# Pairing a strand and seating a helix on cob(I)yrinic acid a,c-diamide adenosyltransferase

This site poses two chemical problems. A strand edge offers backbone groups that need precisely aligned hydrogen-bond partners, while the neighbouring surface is largely apolar but bordered by charges. The target is cob(I)yrinic acid a,c-diamide adenosyltransferase from a Chloroflexota bacterium, and the binder is a 65-residue minibinder. All structures and binding outcomes here are computed, not measured.

Target sequence: MAIAGQTLVFYGDGKGKTSAAFGVALRAVGRGWKVLMIQYTKMGEWPKGEPMGEINGAKRLAPDFEVISTGIGFVNIFGDTYTLDEHRAAAQKGLELYKERAASGEYNLIILDEAIGAVSQGQWDLEQLLDIIRQKPRELNLLITGHDDEKKFIDQIVAVVDLATEMRKVKHPFDEGHQARKGLDY

Starting binder: DDNPDETQTFTYRRELATITITVRPNGIVTSIVEANPGAYVTDAEAAAYAVEAAELGLEIKRRRR

Structure prediction before any mutation:
Amino acid sequence: MAIAGQTLVFYGDGKGKTSAAFGVALRAVGRGWKVLMIQYTKMGEWPKGEPMGEINGAKRLAPDFEVISTGIGFVNIFGDTYTLDEHRAAAQKGLELYKERAASGEYNLIILDEAIGAVSQGQWDLEQLLDIIRQKPRELNLLITGHDDEKKFIDQIVAVVDLATEMRKVKHPFDEGHQARKGLDY
Amino acid sequence: DDNPDETQTFTYRRELATITITVRPNGIVTSIVEANPGAYVTDAEAAAYAVEAAELGLEIKRRRR
Repeated sequence: MAIAGQTLVFYGDGKGKTSAAFGVALRAVGRGWKVLMIQYTKMGEWPKGEPMGEINGAKRLAPDFEVISTGIGFVNIFGDTYTLDEHRAAAQKGLELYKERAASGEYNLIILDEAIGAVSQGQWDLEQLLDIIRQKPRELNLLITGHDDEKKFIDQIVAVVDLATEMRKVKHPFDEGHQARKGLDY
Repeated sequence: DDNPDETQTFTYRRELATITITVRPNGIVTSIVEANPGAYVTDAEAAAYAVEAAELGLEIKRRRR
């Protein structure tokens, strides 16, 4: 009997969740695993038109590490020109992509980056995410990340996963104008 | 010293953050990563703590069989 895959979660309003997911992917590829990351909400580019540093890094690990960004940006943030229905359509395509790739049997690990954020922003119903977790192929490992501003539903996710890690926001010197730095932050 | 009828909490204090792992009687394992008071934690450092928290939690889960 093959070993059952595990479902892990990095959630919360603190930083580090997506970078941690890339770290898990790197280790998994180093062990000979095939890894797919599907990004929700995010475009995979910052600034626009320039792939983020970790996306470029992932390309150097192809074909064993594949990253697909299905989002069109965060809902209702500065610079957002899309309707909620357009955001939902993009998220639905990402859900359909997950179902197809999970059923293929090609991957040891699939990472659903910002899937929790997709629920909290109204792009997915919570039950859609819970069904992904409950119905995953037995041997598939899942890693799910996301910012959960209001923590409305996280207990339901915790109840169905193997391990959930909350990244708590420290009271940052906040909003005080730290600029993202190319190479370290993106 | 293992008490399966009670919630167990394991605390790992690191230079910039604290990892707290909770094992509930029903077997659910969760963890929290939180910066220490006054600490500034970069994205990379937070990610390293998150990976460590996951590793610790999975090891605890594995040992409980």

Initially, the binder's third strand pairs with target Ala164, Glu166 and Arg168. Its helix runs from target Lys15 across Ala20 and Phe10 to Leu8 and Leu163. Each step mutates the parent, the best binder so far.

## Step 1

Together, I28K, Y40E and A47G give a predicted gain. Ile28, on the binder's strand, only grazes the target, whereas Lys28 hydrogen-bonds to the backbone of target Val158 and Val161. An ammonium group suits backbone carbonyls, so this plausibly helps, though it is not isolated. Loop residue Glu40 gives up the tyrosine's contact with target His178, and Gly47 loosens the helix's contact with target Gly16, Ser19 and Ala20. All three mutations carry forward.

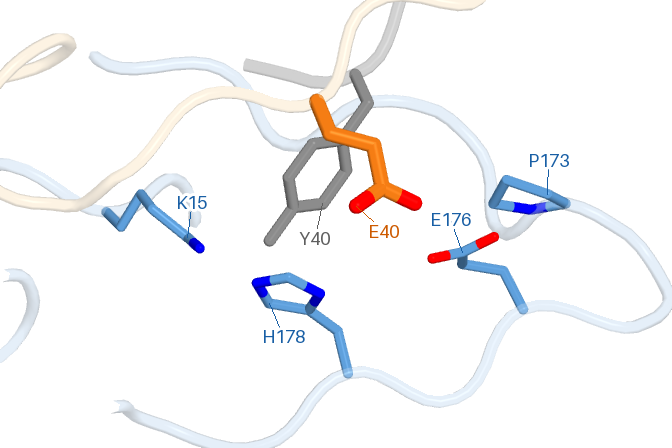
Y40E near target Lys15 and His178, with the old side chain gray, the new one orange and target residues blue. Only one of the repeated predictions is pictured each time, with dashes for its possible hydrogen bonds; some don't hold up in repeat predictions, and the text doesn't count them.

## Step 2

A35R, A46E, G47S and V51I are predicted to impair binding severely. The variant cannot be placed reliably, so explanations rest on the parent. There, binder Ala46 meets target Lys15, and Val51 lies against target Ala20, Gly23 and Arg27. All four replacements add bulk, which may crowd the interface. The parent stays.

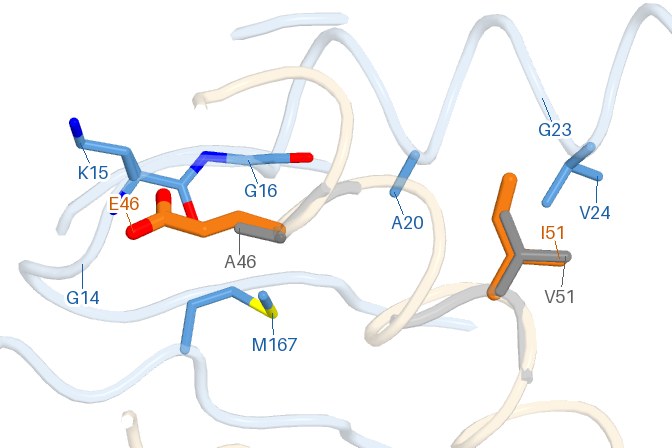
V51I and A46E, overlaid on the parent's pose, near target Lys15, Ala20 and Gly23.

## Step 3

With A35P, A54M, L58F and K61R, binding is predicted to improve. Pro35 rests against target Lys169 and Val170, where alanine made only glancing contact. In the helix, Met54 trades alanine's contact with target Phe10 for Leu8, Val24 and Leu163, an apolar cluster suited to a long, flexible side chain. Phe58 keeps target Leu8 and Leu163 and adds Gln6, to which Arg61 hydrogen-bonds in place of lysine's contact with Asp162.

Binder Val29 also gains backbone hydrogen bonds to target Asp162 and Ala164, although binder Asp43 loses its bonds to target Gly16 and Ser19. Better apolar filling and longer strand pairing probably outweigh that cost. This becomes the parent.

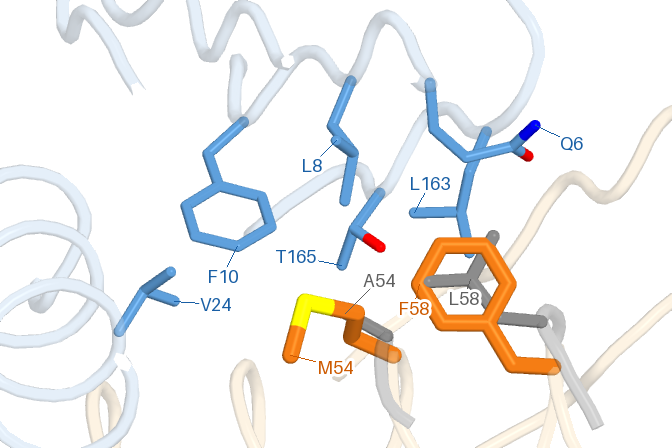
A54M and L58F with target Gln6, Leu8, Val24 and Leu163.

## Step 4

A large predicted loss follows G27I, E40D, V51A and F58Y, and the set is dropped. No dependable complex emerges. Ala51 would reduce the helix's contact around target Ala20, while Tyr58 would bring a hydroxyl near target Leu8 and Leu163. Ile27 may also strain a backbone that glycine accommodates.

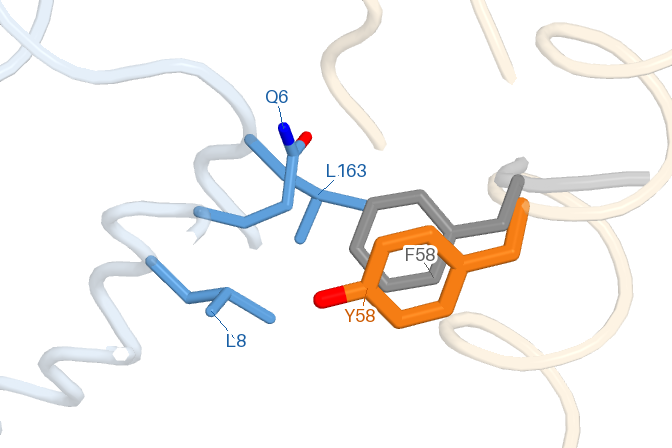
F58Y, overlaid on the parent's pose, beside target Gln6, Leu8 and Leu163.

## Step 5

V33R, E34D, A50V and F58Y are predicted to impair binding sharply, so the parent stands. The binding mode becomes uncertain. Binder Val33 and Ala50 both touch target Met167 in the parent, and a charged arginine and a bulkier valine may fit poorly around that apolar side chain.

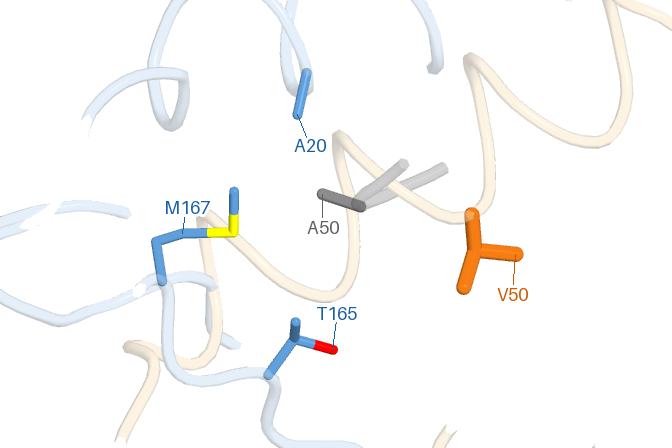
A50V, overlaid on the parent's pose, near target Ala20, Thr165 and Met167.

## Step 6

Combining S31E, M54I, F58H and R61N brings a steep predicted loss and is not kept. Without a trustworthy structure, I can only suggest causes. Glu31 puts a charge amid the strand pairing, near target Glu166. Ile54 has less reach than methionine, His58 is more polar than phenylalanine, and Asn61 may fall short of target Gln6.

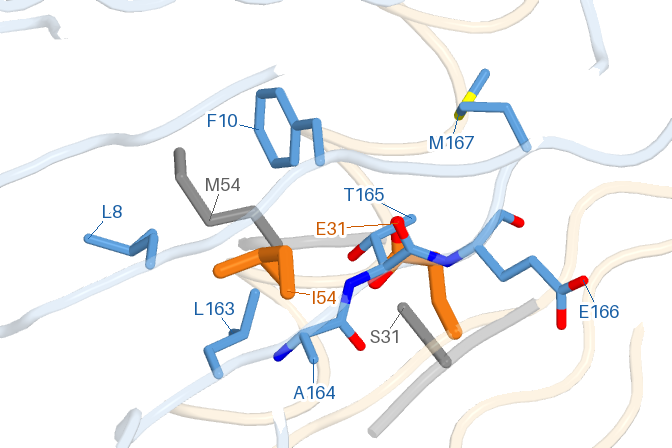
S31E and M54I, overlaid on the parent's pose, near target Leu8, Leu163 and Glu166.

## Step 7

For V29S, A46E and F58V, the prediction is a large loss, leaving the parent in place. The docking is unresolved. Binder Val29 and Phe58 both cover target Leu163, and shrinking them would expose it. Glu46 could in principle pair with target Lys15, but neither variant carrying it yields a reliable complex.

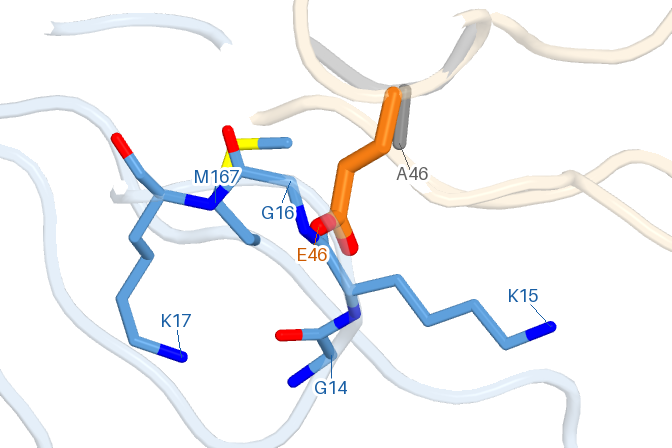
A46E, overlaid on the parent's pose, near target Gly14, Lys15 and Gly16.

## Step 8

K28W, D43Y, M54Y and R61T are predicted to impair binding heavily and are discarded. The binder's position is again unclear. Tryptophan lacks the ammonium group with which Lys28 engages the backbone of target Val158, Ala159 and Val161. Rigid Tyr54 may also fit the apolar cluster less well than methionine.

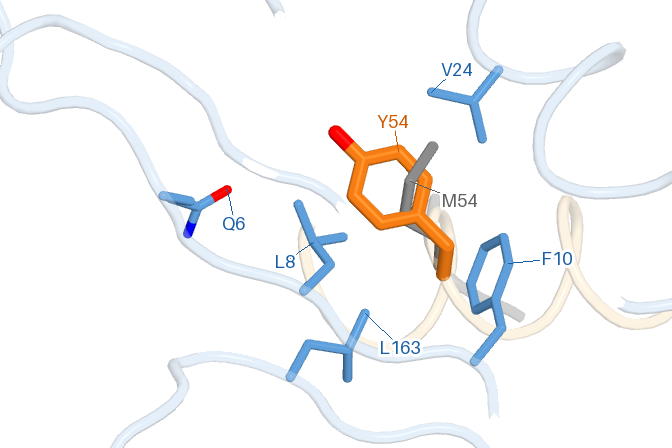
M54Y among target Leu8, Phe10, Val24 and Leu163.

## Step 9

V29K, I32K and P35W produce a large predicted loss, and the parent is retained. Lys29 loses valine's backbone hydrogen bonds to target Asp162 and Ala164 and only brushes Leu163. Lys32 still touches target Arg168, but now sets like charges together, and binder Arg61 releases target Gln6. Trp35 contacts target Met167 and Val170 and hydrogen-bonds to the Arg168 backbone, apparently too little to offset the frayed pairing and repulsion.

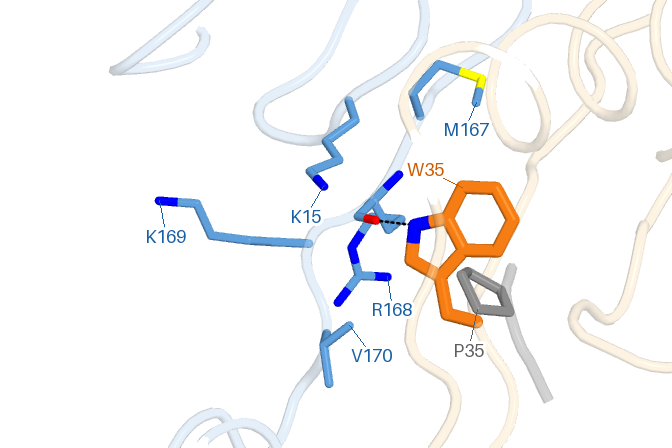
P35W beside target Met167, Arg168, Lys169 and Val170.

## Step 10

Binding is predicted to suffer badly with I32M, E40Q and F58Y, which are set aside. No clear arrangement is found. Met32 removes a β-branched strand residue beside target Arg168, while position 40 has no stable target contact to lose. Tyr58 recurs as a suspect, but the parent's contacts do not settle the cause.

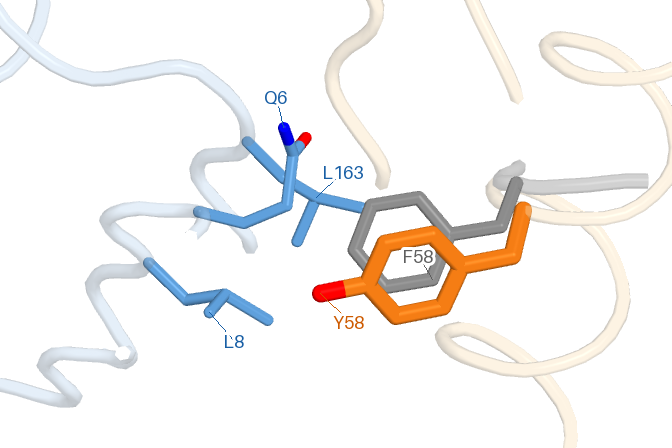
F58Y, overlaid on the parent's pose, near target Gln6, Leu8 and Leu163.

## Step 11

T30S, G38P, T42N and A46L give a predicted loss, so the parent continues. Leu46 touches target Lys15 just as alanine does, but binder Val41 loses its backbone hydrogen bond to that lysine. Pro38 and Asn42 make no lasting target contact and may reshape the loop around Val41. Ser30 keeps only a faint contact with target Ala164, and neighbouring binder Lys28 loses its bond to target Val158.

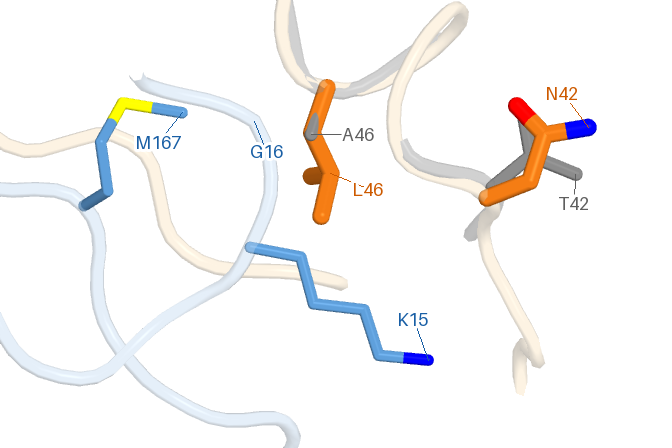
A46L and T42N near target Lys15, Gly16 and Met167.

## Step 12

The trio V29I, S31V and I32K is predicted to impair binding greatly and is not adopted. Its placement is unreliable. Isoleucine and valine generally favor strands, but added bulk may crowd the pairing along target Asp162 to Glu166. Lys32 would again put positive charge beside target Arg168.

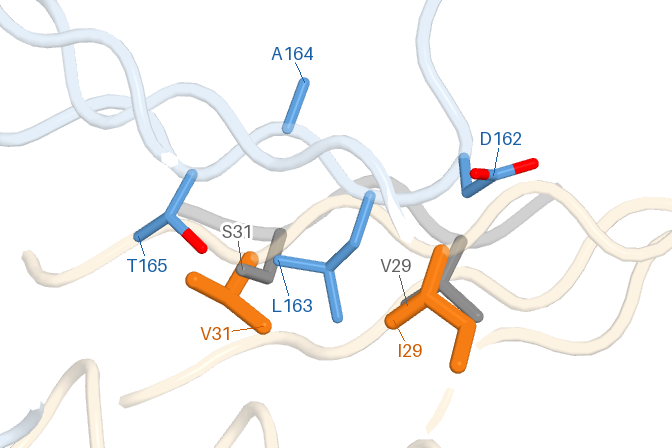
S31V and V29I, overlaid on the parent's pose, along target Asp162 to Thr165.

## Step 13

E34Q, E40D and A44P lead to a major predicted loss, and the parent holds. No convincing complex forms in the model. Gln34 removes a negative charge beside target Arg168, and Pro44 could alter the start of the helix near target Ser19. Neither effect is separated from the other, or from Asp40.

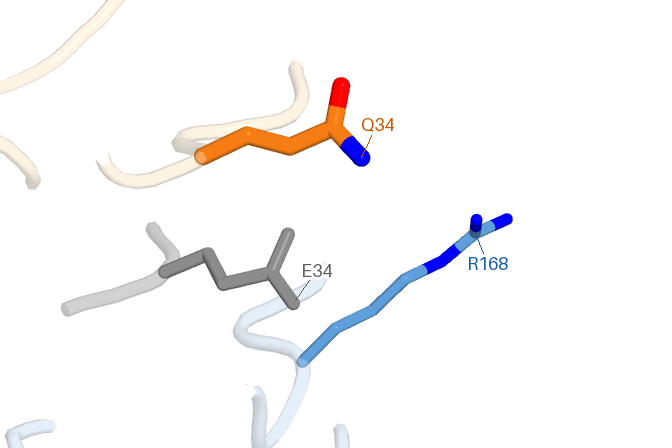
E34Q beside target Arg168.

## Step 14

V29S, T30I, E55P and R61V are predicted to impair binding drastically and go no further. The geometry is undetermined. Pro55 would remove the salt bridge to target Arg27 and probably kink the helix. Val61 cannot replace arginine's hydrogen bond to target Gln6, and Ser29 offers target Leu163 little apolar surface.

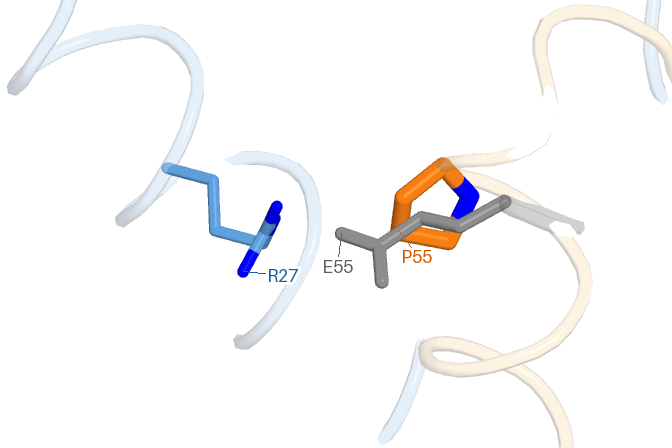
E55P, overlaid on the parent's pose, beside target Arg27.

## Step 15

With V33I, D43T, A46T and F58Y comes a large predicted loss, and the parent is unchanged. Ile33 preserves the backbone pairing but contacts target Thr165 instead of Met167, which binder Ala50 also leaves. Tyr58 retains target Leu163 but loses Gln6 and Leu8. Thr43 gains a hydrogen bond to target Asp185, and Thr46 adds target Gly16 and Met167, yet these seem not to compensate for the disturbed apolar fit.

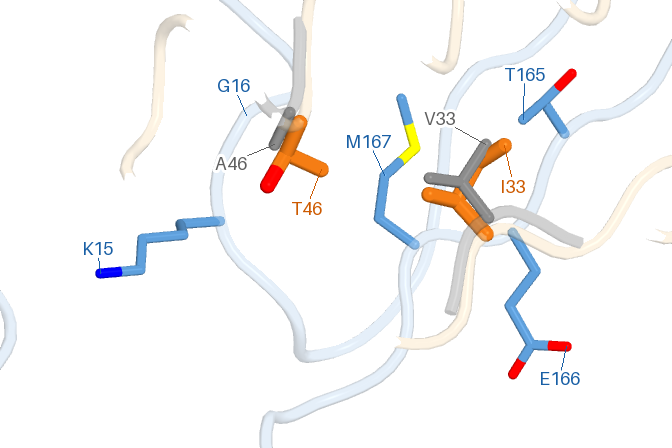
V33I and A46T near target Lys15, Thr165 and Met167.

## Step 16

V33A, A44E and A46G are predicted to impair binding markedly and are rejected. No pose can be trusted. Ala33 would offer less surface to target Met167, and Gly46 would remove the methyl group beside target Lys15. Both also suit their secondary structure less well than the residues they replace.

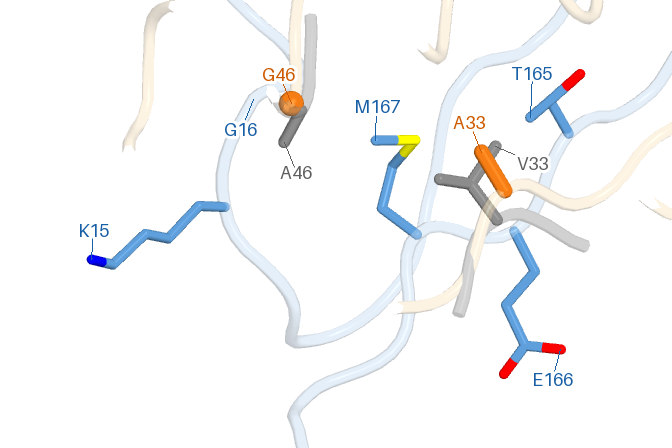
V33A and A46G, overlaid on the parent's pose, near target Lys15 and Met167.

## What the target asks of a binder

The best design comes from step 3 and carries I28K, A35P, Y40E, A47G, A54M, L58F and K61R. It has a confidently modelled interface and a large predicted gain over the start.

Final binder: DDNPDETQTFTYRRELATITITVRPNGKVTSIVEPNPGAEVTDAEAGAYAVEAMELGFEIRRRRR

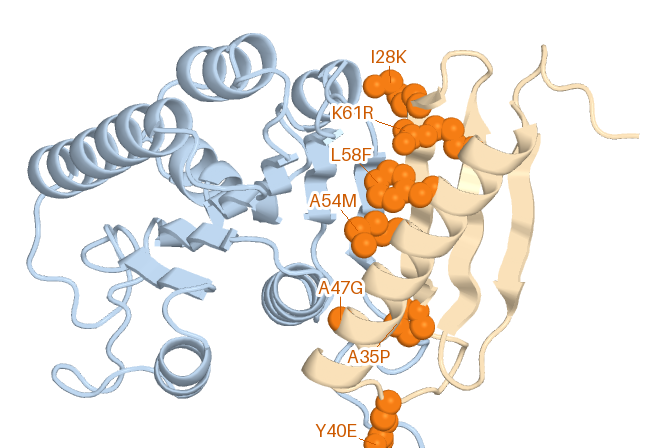
The final complex, with the target pale blue, the binder pale orange and side chains that differ from the start as orange spheres.

Because mutations always come in groups, individual preferences remain inferences. The predictions favor continuous backbone pairing of binder Val29, Ser31 and Val33 with target Asp162 to Arg168. Lys28 engages the target backbone at one end, and Pro35 meets target Val170 at the other.

On the helix, they favor flexible, apolar Met54 and aromatic Phe58 over target Leu8 and Leu163, with compact Ala46, Gly47, Ala50 and Val51 along the remaining face. At the margins, binder Glu55 pairs with target Arg27, Arg61 hydrogen-bonds to target Gln6, and the Val41 backbone engages target Lys15.

The predictions argue against charged or larger residues at binder positions 29, 31 and 33, positive charge beside target Arg168, proline in mid-helix, and polar or smaller replacements for Phe58. Even tyrosine there accompanies a large predicted loss every time it appears.